Nanobody mutations against a 7,8-dihydro-8-oxoguanine triphosphatase-like protein from Cynipoidea

Target: MMASEKEKLFTLVFVKNENGGNPQILLGLKKKGFDQGMWNGFGGKVEINESILEGALRELREECGLTGELKKLGVLHFHGREEETILVVHVLHTYSYNGAIIESEEMQPKWFGIKEIPFGEMKEDARFWFDHMLKGKFFKGYFRYENDRVIDHNIDELTKLEEN

Starting nanobody, numbered sequentially along the chain: QVQLQESGGGLVQAGGSLRLSCAASGYDFSTSANGWYRQAPGKEREFVAAIRGSGRTLYADSVKGRFTISRDNAKNTVYLQMNSLKPEDTAVYYCAARLSIFDDDLYWGQGTQVTVSS

Structure prediction before any mutation:
């Protein structure tokens, strides 16, 4: 029996604004690929010889032109149909960002009020963990996908983030 | 084992049409996302079209209105109907399958050449 226990590391960054008591979150619309038309935060695969933080900053700059002081909030583990690869997504956020928001070839950024988050145009897992992320809570999550549907999940709120 | 085999490429005059086929095996075709990418010499491979497990179709802006993706679940085959072809469409066309939730986990066919002459 042949098994592969590969992990692929990803980052996902959410830029937030208090907006005078009307908090907003910056999301990007995917312009190309199999996820065209879906909203998410900004991120991507961590490259060889870069840290989680370095990858997160690079992707944020590339996808919407911003930089900032990123803080880790959580880690999500995604298991697919084959069980051969585990996708590990490090979730970070910031209220302290710099630069002008720029539309890239890959992403069209837009601010959303917390009540206007377009969960119906996002990957299915988001509705299970976004509340933790929006409230700045530490969390760890597990998701199993079959075809574009979450078929199993678990979210744990943490008192502190483990260094994984 | 995931296998993707393209066919239907060839030489065609500008304004003409071709239909590409991709026979798939080794995964649950009817519920997976499948699509097409292309690569011209000296350029990066670029997205052309996809059909998600839900049946939703997606197209790059450069091909909207000219190309149509479809599938036949009984034959485990995805198609790309290419109409009003332009010399700019000249490329190797690759069938792609996505079995995970991220685009960086794509499986690829070996490609089929499409050449559009002026």

All structures and binding effects here are computed, not measured.

Step 1. Binder R52, in CDR2, hydrogen-bonds to the backbone of target F34 and rests against target M38. Is R52G predicted to bind more strongly?

Result: No, it appears to bind more weakly, and the starting design stays. Glycine makes no steady contact. Having no side chain, it may also leave CDR2 too flexible.

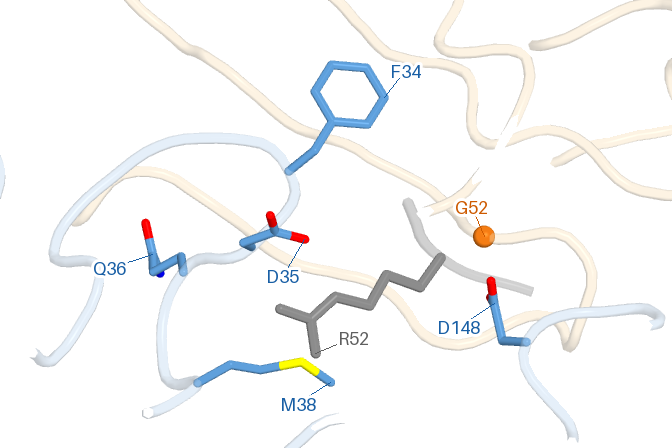
R52G near target F34 and M38, with the old side chain gray, the new one orange and target residues blue. Only one of the repeated predictions is pictured each time, with dashes for its possible hydrogen bonds; the text counts only contacts that most of the models share.

Step 2. Binder G35, in CDR1, grazes target F34, while Y107, in CDR3, hydrogen-bonds to target E82. Say we introduce G35W/Y107T. Is the prediction a gain, a loss or no real change in binding?

Result: A loss, so both are dropped. Tryptophan meets target F34, but threonine loses the hydrogen bond, the binder shifts, and its A33 and Y37 leave F34. The large ring may crowd an already filled site.

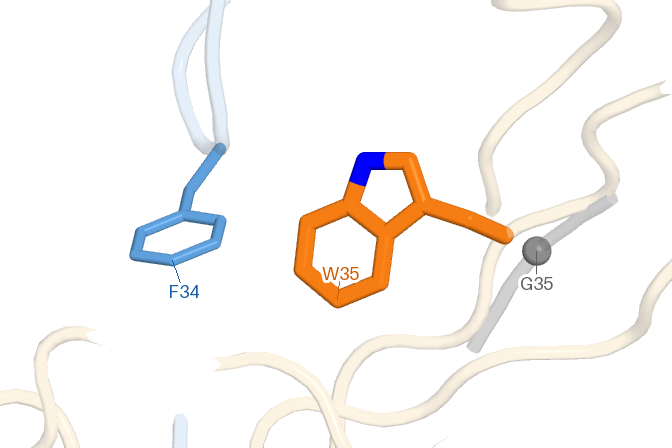
G35W beside target F34, with the old binder laid onto the new pose.

Step 3. Binder R52 contacts target F34 and M38, and D104, in CDR3, lies against target F10. What is R52Y/D104N predicted to do to the interaction?

Result: Nothing notable, and neither is kept. Tyrosine preserves the backbone hydrogen bond and reaches target D148, while asparagine has no lasting contact. Position 52 apparently need not be charged.

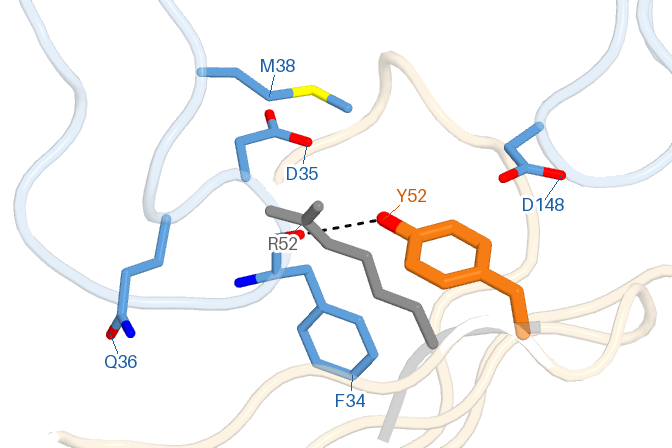
R52Y near target F34, M38 and D148.

Step 4. Binder R98, in CDR3, lies against target F34 and forms a salt bridge with target D35, though close to the positive target K123. How should R98S rank against the running best in predicted binding?

Result: Below it, so R98 stays. Serine still touches target F34, but the salt bridge disappears and the binder shifts. Arginine's reach and charge probably help hold the pose.

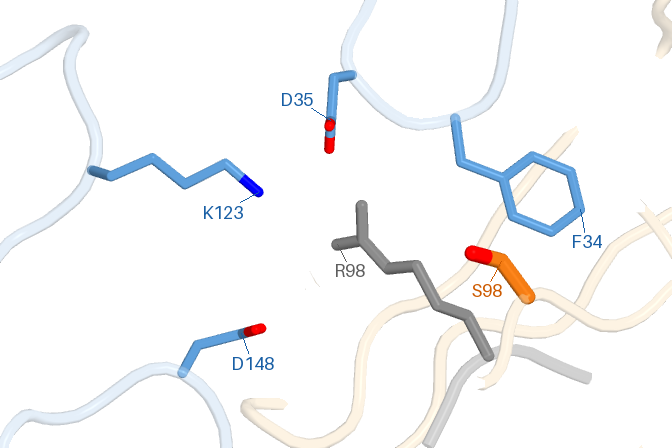
R98S near target F34, D35 and K123.

Step 5. Binder L58, in CDR2, contacts target F34 and Q36. Binder I101, in CDR3, contacts target F78 and Y145, and its backbone hydrogen-bonds to target K123. How does L58V/I101W stack up on predicted binding?

Result: Ahead, becoming the running best. Valine only skims the target, while tryptophan keeps the hydrogen bond and spreads across target M38, K123, Y145, N147 and D148. Binder F102 now contacts target F78 and Y145. Broader packing may help, but neither mutation is tested alone.

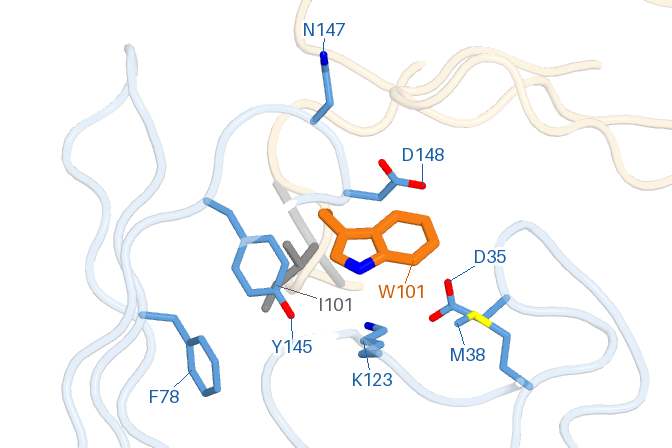
I101W among target M38, F78, K123, Y145, N147 and D148.

Step 6. In the running best's CDR3, S100 has no steady contact, and D104 sits near the likewise negative target D35. Is S100I/D104P predicted to bind more strongly?

Result: Yes, and both are carried forward. Isoleucine brushes target T85, and proline settles against target F10. Removing the repulsion, covering an aromatic ring and stiffening the loop could all contribute.

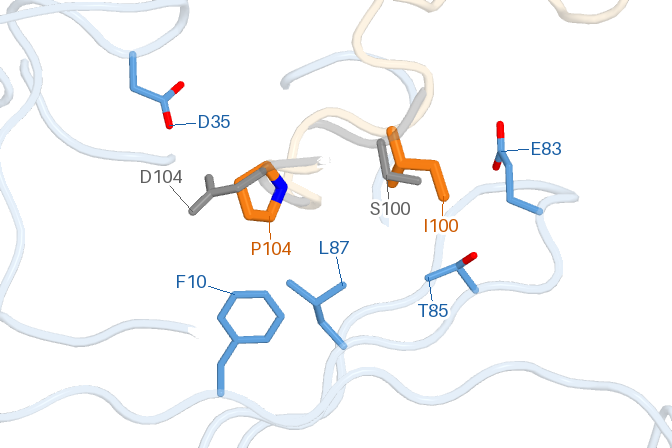
S100I and D104P near target F10, D35 and T85.

Step 7. Binder T31, in CDR1, touches target N147, and the backbone of Y59, in CDR2, hydrogen-bonds to target Q36. Say we make T31I/Y59H. Is a gain, a loss or no real change in binding expected?

Result: No real change, so neither is adopted. Isoleucine adds contact with target R81, to no evident benefit. Histidine keeps the hydrogen bond, as suits one made through the backbone.

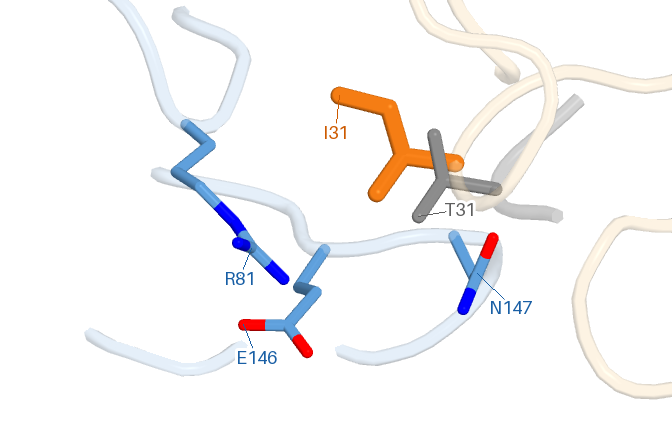
T31I near target R81, E146 and N147.

Step 8. Binder D103, in CDR3, lies against target K8 and L87 and forms a salt bridge with K8. What does D103Q do to the modelled interaction?

Result: It loosens it, so D103 stays. Glutamine only grazes target I86 and L87, and binder D105 also loses its salt bridge to target K8. A negative charge here probably secures this stretch of loop against the lysine.

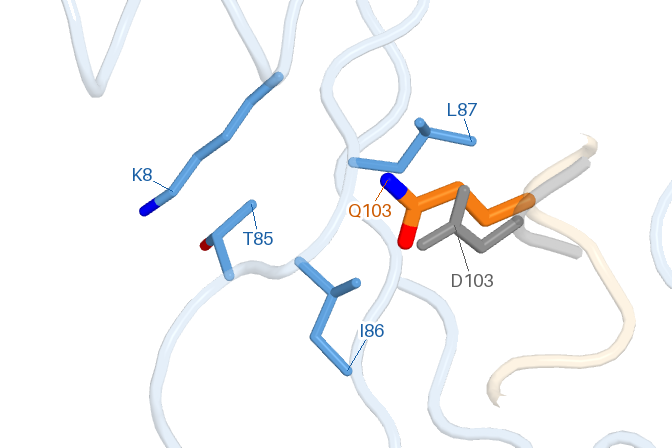
D103Q near target K8, I86 and L87.

Step 9. Binder L99, in CDR3, has no steady contact, while W101 covers target M38, K123, Y145, N147 and D148. Where should L99I/W101I rank in predicted binding?

Result: Level with the running best, which is retained. Binder I99 stays clear of the target, and I101 returns to target F78 and Y145. Tryptophan seems dispensable in this setting, a caution against crediting it alone for step 5.

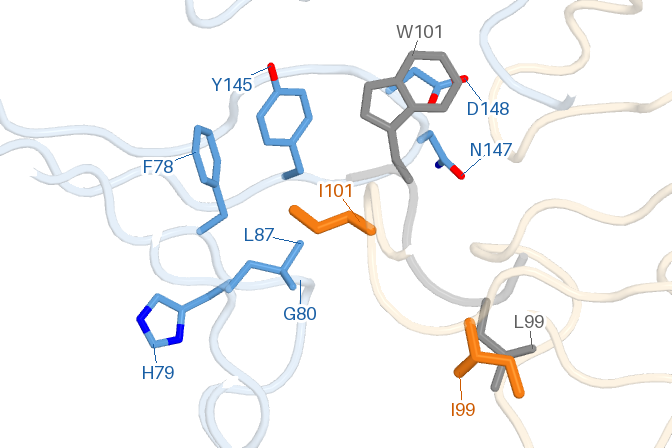
L99I and W101I near target F78, Y145, N147 and D148.

Step 10. Binder I100 brushes target T85, and F102, in CDR3, nestles among target F78, H79, G80, L87 and Y145. How does I100V/F102L compare with the running best on predicted binding?

Result: Roughly level, and neither is kept. Valine touches target I86, while leucine contacts target F78, L87, K123 and Y145. Smaller nonpolar side chains seem adequate, suggesting that position 102 needs no aromatic ring.

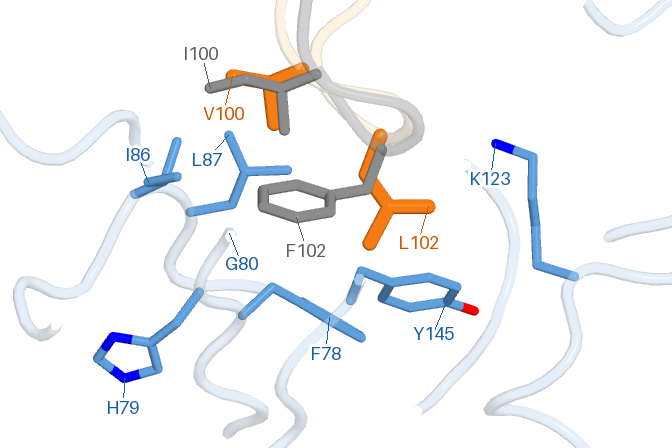
I100V and F102L near target F78, I86, L87, K123 and Y145.

Step 11. Binder R98 pairs with target D35, and both it and L106, in CDR3, lie against target F34. Is R98D/L106A predicted to bind more strongly?

Result: No, it appears far weaker and is discarded. Aspartate still touches target F34 but cannot pair with the negative D35, and alanine loses contact. Charge reversal and thinner packing probably both cost, in unknown shares.

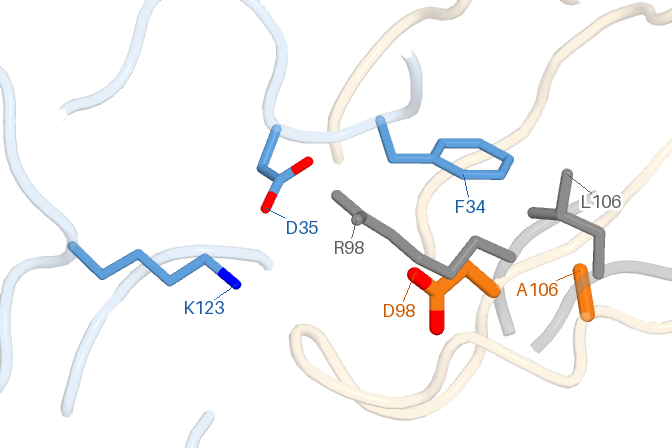
R98D and L106A near target F34, D35 and K123.

Step 12. Binder P104 rests on target F10. Say we substitute P104A. Is the prediction a gain, a loss or no real change in binding?

Result: A loss, so proline stays. Alanine hardly reaches target F10, and binder D103 slips off target L87. Since alanine is also uncharged, proline likely offers packing or rigidity beyond simply removing the original aspartate.

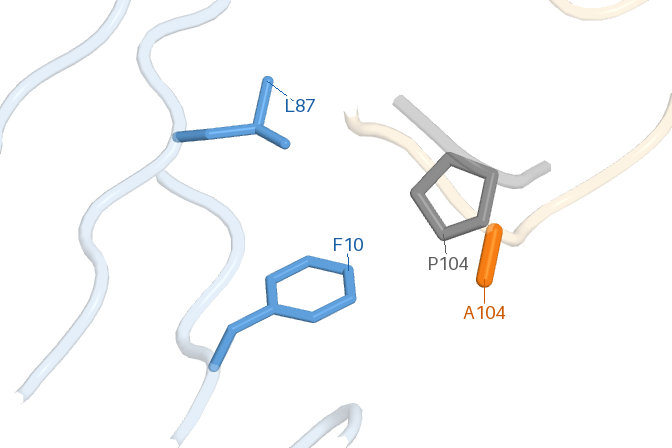
P104A near target F10 and L87.

Step 13. Binder A33, in CDR1, and R98 both contact target F34, and R98 also pairs with target D35. What is A33R/R98K expected to do to the interaction?

Result: It loosens it greatly, and both are dropped. Yet both new residues touch target F34, and lysine keeps the salt bridge, so the contacts do not explain the loss. Arginine may be too bulky at 33, or lysine a poor substitute at 98.

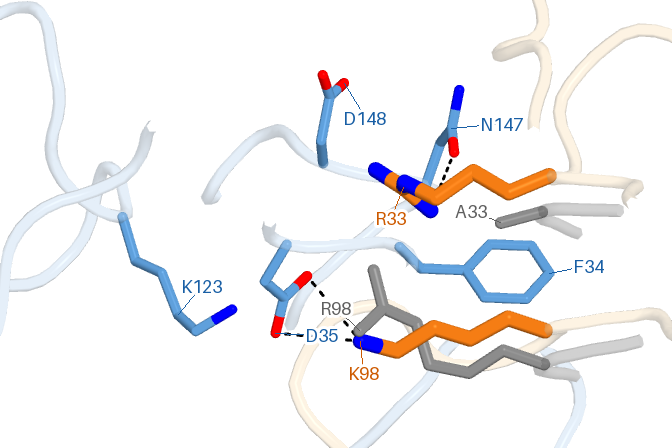
A33R and R98K near target F34, D35 and K123.

Step 14. In the running best, R52 hydrogen-bonds to the backbone of target F34 and Q36 and contacts target D35 and M38. How should R52T rank in predicted binding?

Result: Level with the running best, so R52 remains. Threonine merely grazes target N147, but the backbone of binder G53 gains a hydrogen bond to that residue. Arginine's contacts thus look replaceable, and glycine's earlier loss may reflect loop flexibility.

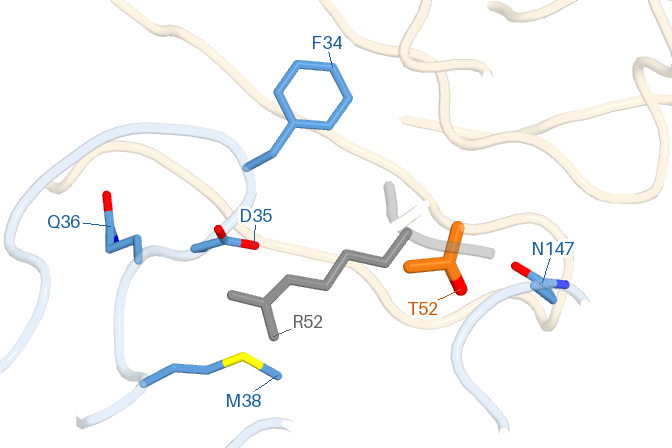
R52T near target F34, Q36, M38 and N147.

Step 15. Binder F102 sits among target F78, H79, G80, L87 and Y145. How does F102R stack up against the running best on predicted binding?

Result: Ahead, and it is kept. Arginine lies along target F78 and K123 and forms a salt bridge with target D125. Binder T31 also gains a backbone hydrogen bond to target N147. Arginine probably suits this site because its long stem preserves some packing while its tip reaches a negative charge.

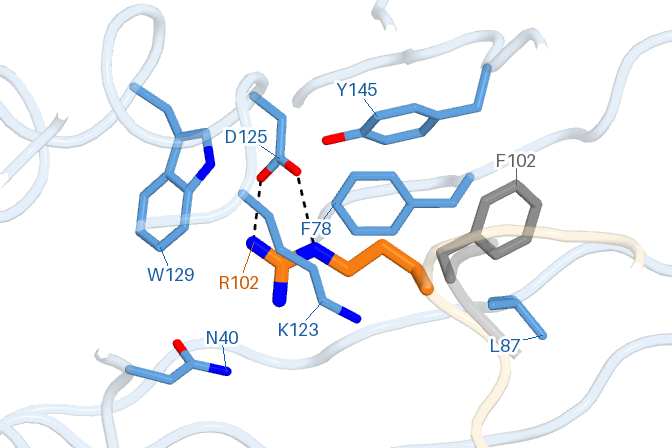
F102R near target F78, L87, K123, D125 and Y145.

The best design overall carries L58V/S100I/I101W/F102R/D104P. It is predicted to bind far better than the start, with a confidently modelled interface.

Final sequence: QVQLQESGGGLVQAGGSLRLSCAASGYDFSTSANGWYRQAPGKEREFVAAIRGSGRTVYADSVKGRFTISRDNAKNTVYLQMNSLKPEDTAVYYCAARLIWRDPDLYWGQGTQVTVSS

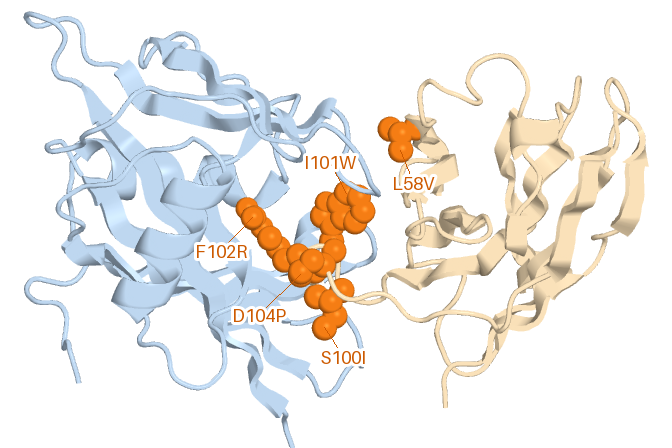
The final complex, with the target pale blue, the binder pale orange and side chains that differ from the start as orange spheres.

What does this target want from a binder? The predictions favor enclosing target F34 with binder A33, Y37, F47, A50, A96, R98 and L106. They also favor matched charges along CDR3: arginine at 98 for target D35, arginine at 102 for target D125, and aspartates at 103 and 105 for target K8. Proline suits binder position 104, against target F10. Nonpolar residues fit at 100 and 101, with some freedom in size, and position 52 accepts arginine, tyrosine or threonine.

The predictions argue against glycine at binder position 52, serine at 98, glutamine at 103 and alanine at 104. Adding bulk at 33 or 35, swapping R98 for lysine or aspartate, and trimming L106 or Y107 also look risky, though each is tested only alongside another mutation.